Designing a minibinder for a Nocardia DUF190 protein

A tryptophan sits on a strand of our target, a DUF190 domain-containing protein from Nocardia, with leucine and methionine side chains on nearby strands. The starting design, an 88-residue minibinder, lies across this greasy patch. The structures and binding effects described here are all computed, with nothing measured.

The target sequence: MGATPVGEWQSAARLTVLLDEDDKWQHRPLYHEIVTRARDYGLAGASVWRGVEGYGSSSRIHTSRILDLADHLPVMVMVVDETARLRAFVTDNADLFAAVNVALSPVEVWLGAVR

The starting binder: MEKMKRVTTTMTVKDKDGKIHTATSVSEVPADTKNAIFPVPLTVHGKVLIGAVELKNGEYKPMAFQREDDEEDLGVESITVTPEVEEL

This is the structural model for those sequences.
């Protein structure tokens, strides 16, 4: 029996976008527009994460049920893809990213041999 | 520019059974960095939570996130997210 191909780690990047759930783009939620454009750009996928609560410093964070202090919570959008594709995506959509905090971080992605 | 700082972000979750779950992420950035995001994922009861520290205009702001599609009640009692900063 010959050698079986094995998967390998590949270098990639993670795009992290931090914004507010109430941020708008042309009267629609900004986070939704980012996800829609990422999909249309052909990126591998995007995930949306809703804040449970935000404190300054290392304060204890309780559940998101403390809503009397604010009408909105932070939202994080994460996209993992090739570094060059994510850089191009941000550049080609700079209008969306002008007022949000964006980070690009290196990661490794496991790609199985069958795919 | 040449000087670096190390940001160690620790997320600690106490679940409703009293168990402690911890994850740590380490990043090195230029010491004069004033804007950045330092996420740390942690899985609790098969669900991923993300602790994060936003560095905005020099201030470190901890926060935590759950997936948009997850149930509100994740069996979590408390979450602590702590940045530790060390110049190198």
């Amino acid at each position: 029996m010959g050698a079986t191909p094995v998967g390998e780690w590949q270098s990639a990047a993670r795009l992290t976008v931090l914004l507010d759930e109430d941020d708008k783009w042309q009267h629609r939620p900004l986070y939704h527009e980012i996800v829609t454009r990422a999909r249309d750009y052909g990126l591998a996928g995007a995930s949306v994460w809703r804040g449970v609560e935000g404190y300054g410093s290392s304060s204890r964070i309780h559940t998101s049920r403390i809503l009397d202090l604010a009408d909105h919570l932070p939202v994080m959008v994460m996209v993992v893809d090739e570094t060059a594709r994510l850089r191009a995506f941000v550049t080609d959509n700079a209008d969306l990213f002008a007022a949000v905090n964006v980070a690009l971080s290196p990661v490794e992605v496991w790609l199985g041999a069958v795919r | 520019m040449e000087k670096m700082k190390r940001v160690t972000t620790t997320m600690t979750v106490k679940d409703k059974d009293g168990k402690i779950h911890t994850a740590t992420s380490v990043s090195e950035v230029p010491a004069d960095t004033k804007n950045a995001i330092f996420p740390v994922p942690l899985t609790v009861h098969g669900k991923v939570l993300i602790g994060a520290v936003e560095l905005k205009n020099g201030e470190y702001k901890p926060m935590a996130f759950q997936r948009e599609d997850d149930e509100e009640d994740l069996g979590v009692e408390s979450i602590t997210v702590t940045p530790e900063v060390e110049e190198l």

Each mutant is made by changing the best design so far and is compared with it.

With Val48→Leu and Arg67→Lys, predicted affinity probably stays level with the starting design, which we keep. Both binder positions rest against target Trp49 before and after, so this contact seems to tolerate similar side chains.

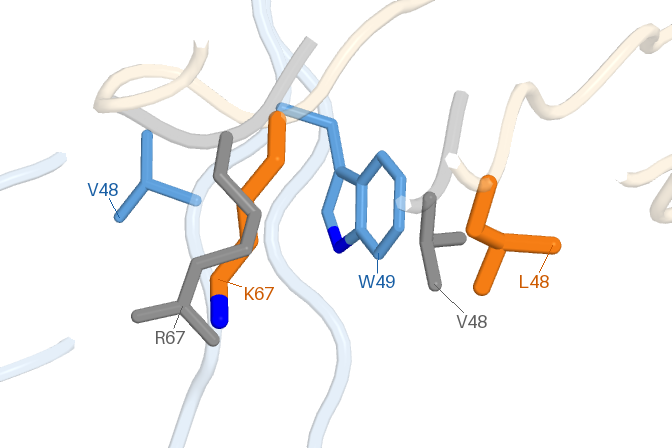
Val48→Leu and Arg67→Lys beside target Val48 and Trp49, with old side chains gray, new ones orange and target residues blue. Each close-up shows one of several predicted models, with close polar atoms joined by dashes; only those that persist from model to model count as bonds in the text.

Calculations indicate that Phe65→Asn with Gln66→Ile strongly disfavors binding. The binder's Phe65 had nestled among target Leu18, Trp49, Arg50, Gly51, Pro74, Val75 and Met76, while Gln66 paired its backbone with target Arg50. The mutant cannot be placed reliably. Losing the aromatic ring is a plausible cause, though Ile66 may contribute.

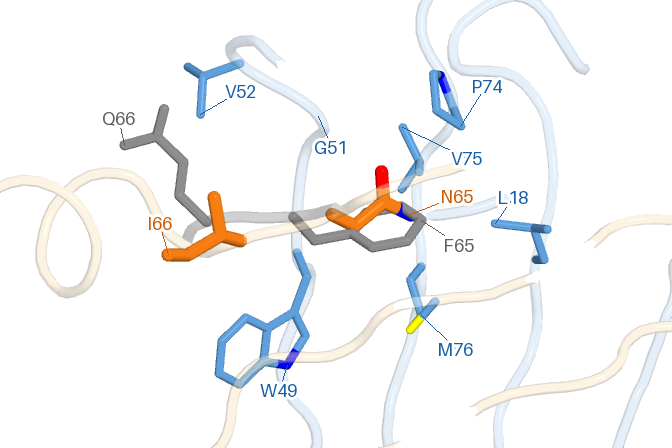
Phe65→Asn and Gln66→Ile among target Leu18, Trp49, Val52 and Met76.

Lys61→Asp with Glu68→Met is likely an improvement, and both changes carry forward. The binder shifts, and Asp61 forms a salt bridge with target Arg65 where lysine had no lasting contact. Met68 keeps the backbone hydrogen bond to target Val48 and extends the packing to target Tyr31, Arg50 and Val75, a surface that may suit a flexible, nonpolar chain.

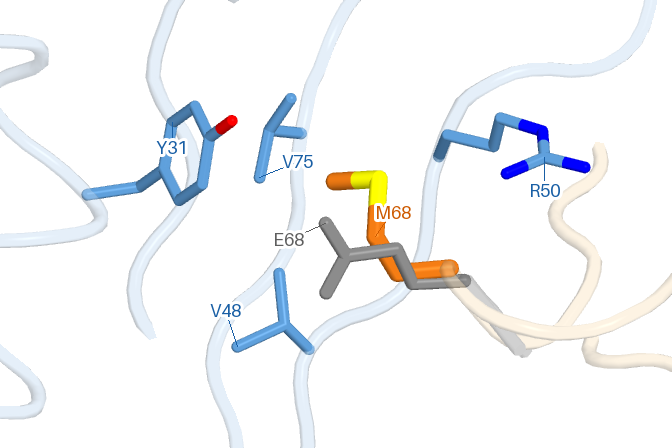
Glu68→Met with target Tyr31, Val48, Arg50 and Val75.

Following Glu54→Leu and Asp61→Ser, predicted binding is essentially unaltered, so neither is kept. Leu54 still touches target Leu18 and replaces a hydrogen bond to target Asn101 with packing. Ser61 gives up the salt bridge, suggesting that the bridge is dispensable or that the leucine compensates.

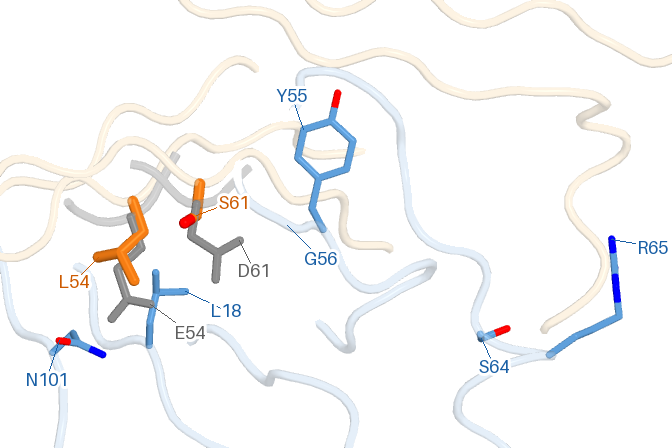
Glu54→Leu and Asp61→Ser with target Leu18, Arg65 and Asn101.

Against the best design so far, the Arg67→Asn and Ser78→Arg mutant is expected to bind more weakly. Asn67 still meets target Trp49, though a shorter chain may cover the ring less well. Binder position 78 only grazes the target either way, and Asp61 loses its bridge to target Arg65.

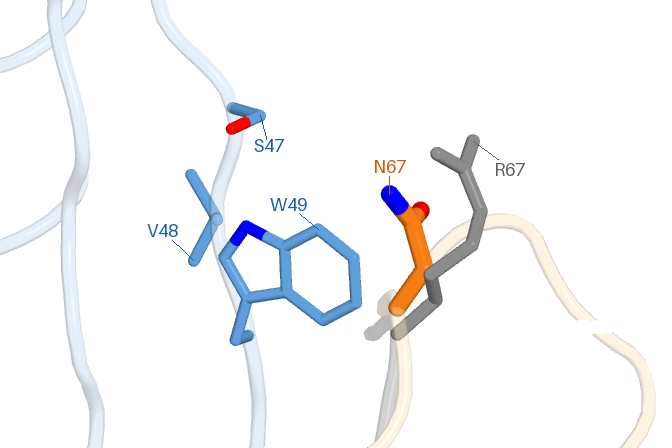
Arg67→Asn beside target Ser47, Val48 and Trp49.

With Asp61→Lys and Thr80→Ile, modelled affinity probably holds level, and the pair is set aside. The salt bridge and position 80's contact with target His62 disappear, while the binder shifts and its Thr82 meets target Ser58. Restoring lysine at little apparent cost hints that Met68 drove the earlier gain, though no mutant isolates it.

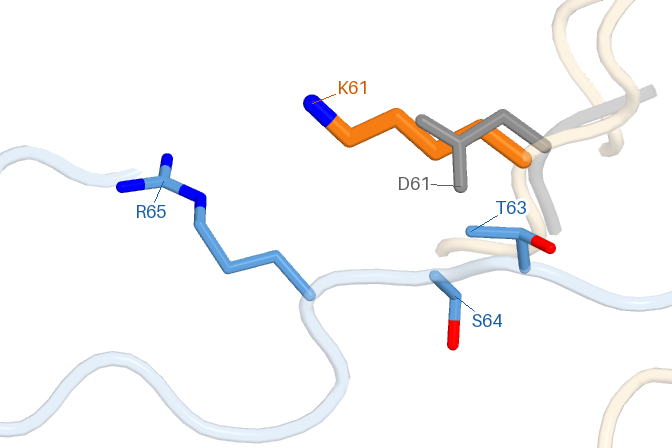
Asp61→Lys near target Thr63, Ser64 and Arg65.

The calculations show Phe65→Trp with Met68→Pro strongly disfavoring the complex, leaving no trustworthy binding arrangement. Tryptophan may be too bulky for the phenylalanine's niche. Proline lacks both methionine's reach and a backbone NH, which could upset the pairing with target Val48.

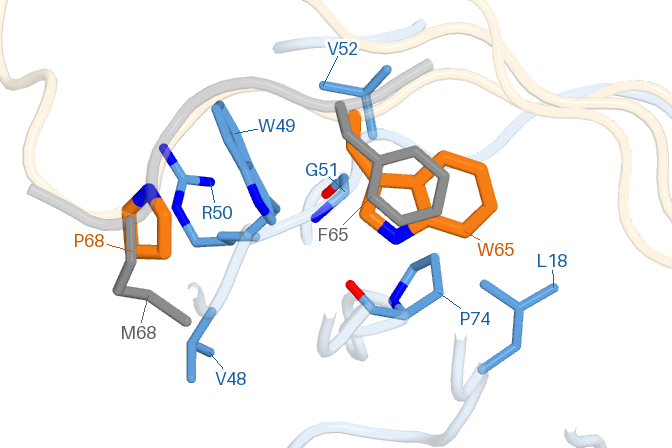
Phe65→Trp and Met68→Pro with target Leu18, Val48, Trp49 and Arg50.

Glu54→Lys with Asp61→Gln is likely a setback. Lys54 still touches target Leu18 and hydrogen bonds to target Asn101, but Gln61 drops the salt bridge and the binder moves. Since other mutants tolerate losing that bridge, the charge reversal at 54 may matter, but the contacts do not settle it.

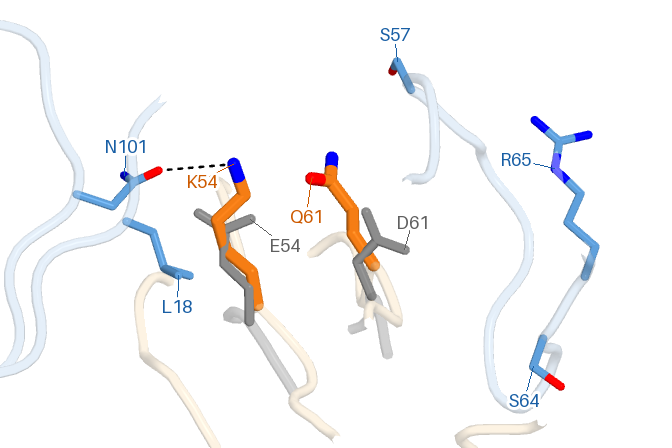
Glu54→Lys and Asp61→Gln with target Leu18, Arg65 and Asn101.

Following Ala36→Gly and Ile37→Trp, predicted binding is sharply reduced, and the binder's placement becomes uncertain. Its Ala36 had only brushed target Asn101, whereas Ile37 had fitted against target Thr16, Leu18, Asn101 and Ala103. A large indole ring may overfill that space.

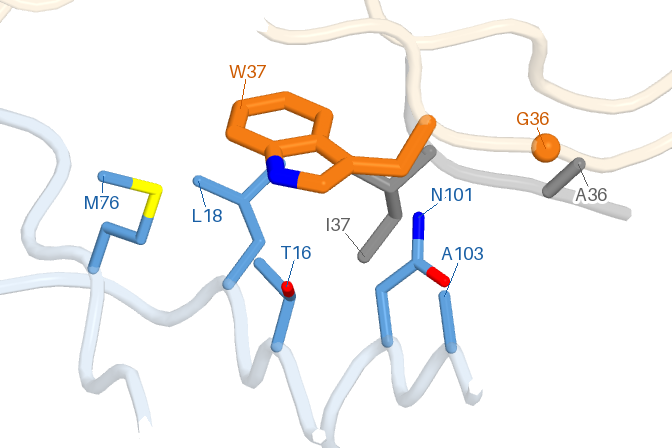
Ala36→Gly and Ile37→Trp with target Thr16, Leu18, Asn101 and Ala103.

Ala36→Gly alone is predicted to bind more tightly than the best design so far, and it carries forward. That points to Trp37 as the problem in the previous mutant. Glycine skims target Asn101 just as alanine did, so the contacts do not explain the gain.

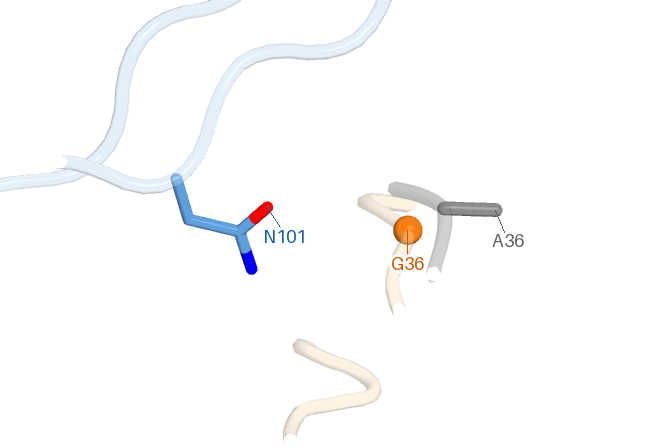
Ala36→Gly beside target Asn101.

With Gly36→Leu and Glu77→Asn, computed affinity probably sinks below the best design so far. Both positions remain marginal contacts, but binder Ile37 loses target Leu18, and binder Leu74 and Val76 lose target Tyr55. The cost seems to come through the neighbors' packing.

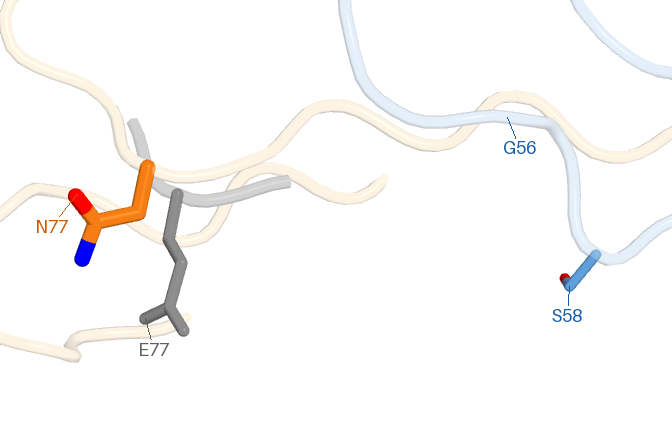
Glu77→Asn near target Gly56 and Ser58.

Calculations indicate that Pro62→Ala with Ala64→Pro favors complex formation, and both changes are kept. Pro64 preserves the backbone hydrogen bond to target Val52 and adds packing against it, while Ala62 stays peripheral. Farther along, binder Ile79 gains a backbone hydrogen bond with target Tyr55. Proline often disrupts strands, but its carbonyl can still accept a hydrogen bond, which may be all this position requires.

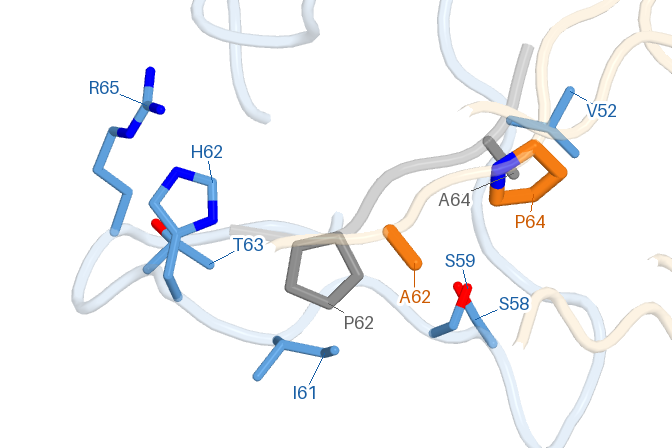
Pro62→Ala and Ala64→Pro with target Val52, Ser59, Thr63 and Arg65.

Asp61→Leu with Glu71→Arg is likely a step backward. Asp61, by now just grazing target Arg60, gives way to a leucine that meets target Leu67. Arg71 loses glutamate's faint contact with target Arg50, perhaps through repulsion. Binder Leu74 also leaves target Val52, and binder Ile79 loses its bond to target Tyr55.

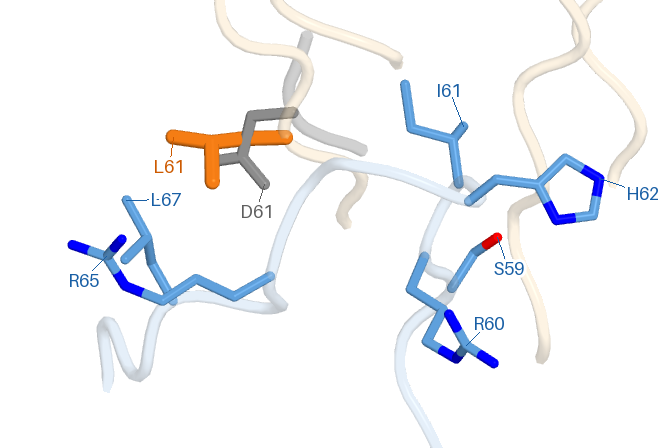
Asp61→Leu near target Arg60, Arg65 and Leu67.

Following Glu54→Gln and Val76→Arg, modelled binding is reduced. Gln54 stays against target Leu18 but loses the hydrogen bond to target Asn101. Arg76 abandons valine's packing against target Tyr55, and binder Leu74 comes away from both Tyr55 and Val52. A new salt bridge from binder Asp61 to target Arg60 apparently cannot compensate.

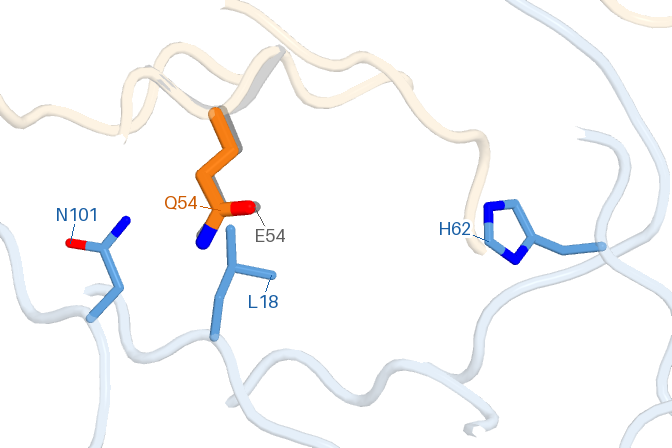
Glu54→Gln with target Leu18, His62 and Asn101.

The Met63→Tyr and Gly75→Asp mutant is expected to bind about as well as the best design so far, and is not adopted. Tyr63 adds target Leu18 and Arg65 to the existing contact with target Pro74, while Asp75 finds no stable partner. Binder Asp73 gains a salt bridge to target Arg50, but binder Met68 and Leu74 lose backbone hydrogen bonds, so gains and losses may cancel.

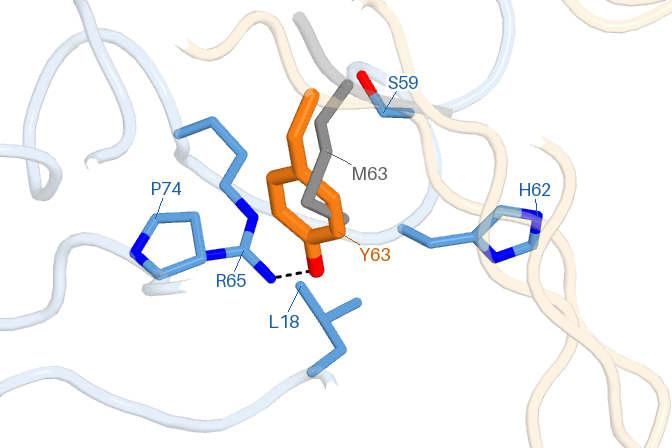
Met63→Tyr with target Leu18, Arg65 and Pro74.

With Pro64→Leu and Gln66→Asp, predicted affinity probably falls far below the best design so far. Both positions keep their backbone hydrogen bonds, but the shorter Asp66 loses glutamine's packing against target Arg50 and Val52. The binder shifts, its Ile50 leaving target Met76 and its Leu74 leaving target Val52. Backbone pairing alone seems insufficient.

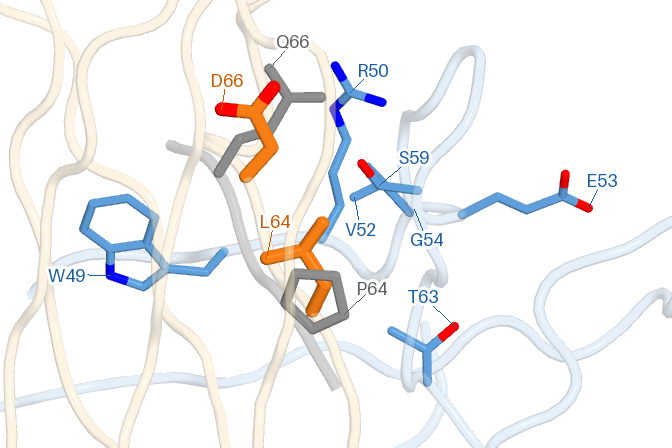
Pro64→Leu and Gln66→Asp with target Trp49, Arg50 and Val52.

By calculation, Leu55→Arg with Pro64→Leu strongly disfavors binding. Arg55 loses a slight contact with target Asn101. Leu64 adds a backbone bond to target Glu53, but in the shifted complex binder Val48 leaves target Trp49, and binder Gln66 loses its packing. Both Leu64 mutants move the binder, suggesting that proline helps seat this strand, though each carries another change.

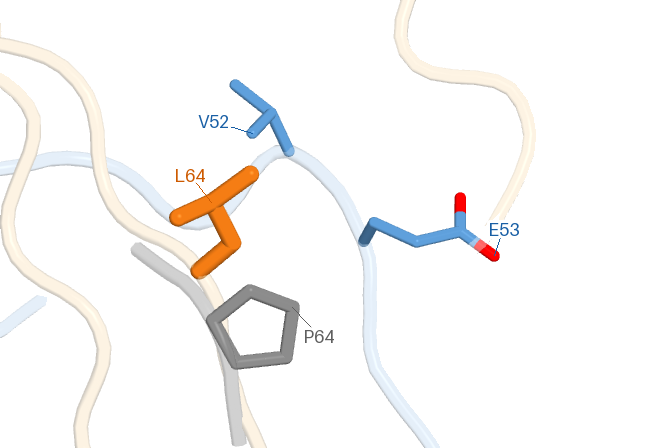
Pro64→Leu beside target Val52 and Glu53, with the old binder laid onto the new pose.

Ile50→Pro with Ala62→Phe is likely a major setback, and no dependable complex emerges. The binder's Ile50 had covered target Trp49, Met76 and Met78, while Ala62 scarcely reached target Ser59. Proline could remove that packing and distort the strand, although the bulky Phe62 may also interfere.

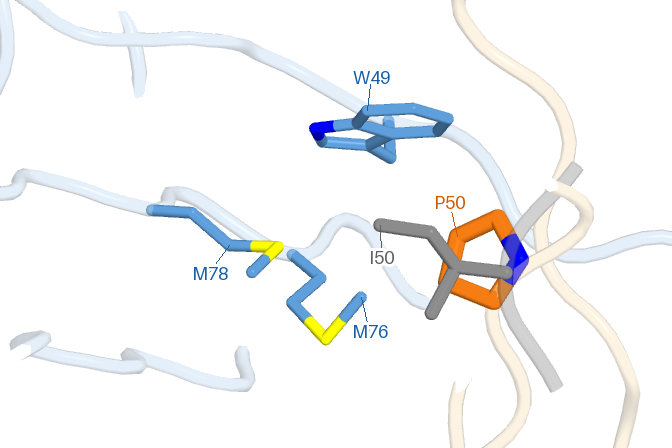
Ile50→Pro with target Trp49, Met76 and Met78.

Following Glu72→Arg, predicted binding is about the same, so glutamate stays. Arg72 lies against target Arg50, adding packing but bringing like charges together. Binder Asp61 regains its bridge to target Arg65, while binder Leu74 and Ile79 lose hydrogen bonds to target Tyr55, plausibly an even trade.

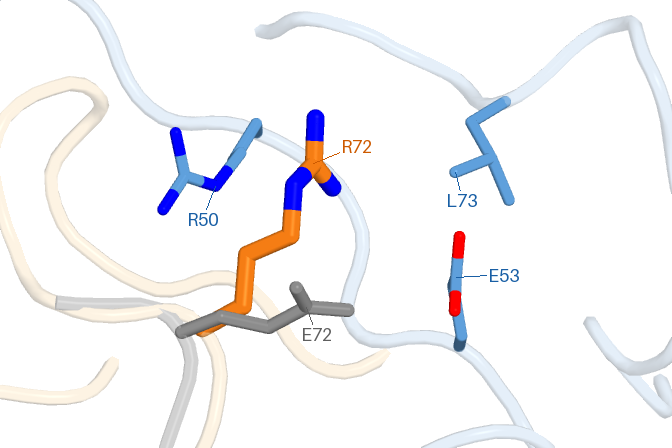
Glu72→Arg near target Arg50, Glu53 and Leu73.

The best design overall carries Ala36→Gly, Lys61→Asp, Pro62→Ala, Ala64→Pro and Glu68→Met. It is predicted to bind far better than the start, with a confidently modelled interface.

Its sequence: MEKMKRVTTTMTVKDKDGKIHTATSVSEVPADTKNGIFPVPLTVHGKVLIGAVELKNGEYDAMPFQRMDDEEDLGVESITVTPEVEEL

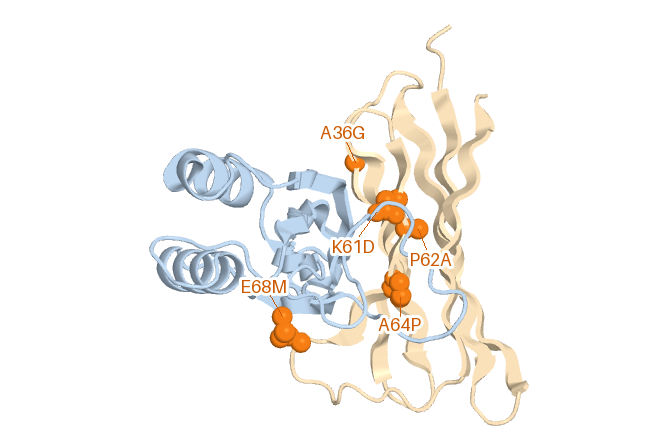
The whole final complex, with the target pale blue, the binder pale orange and side chains that differ from the start as orange spheres.

The predictions favor a binder that pairs its backbone with target Val48, Arg50 and Val52 and adds side-chain packing along the way. Here that means a rigid Pro64, an aromatic Phe65, a long, neutral Gln66 and a flexible, nonpolar Met68. Beside them, medium-sized hydrophobic residues at binder positions 37 and 50 cover target Leu18, Trp49 and Met76, and glycine is preferred to alanine at 36. The binder's aliphatic Leu74, Val76 and Ile79 gather around target Tyr55.

There appears to be room for similar side chains at binder positions 48 and 67, and salt bridges from position 61 look optional. The predictions argue against tryptophan at 37. With less certainty, because the changes come in pairs, they also discourage replacing Pro64 or Phe65, shortening Gln66, placing proline at 50 or 68, and putting arginine at 76.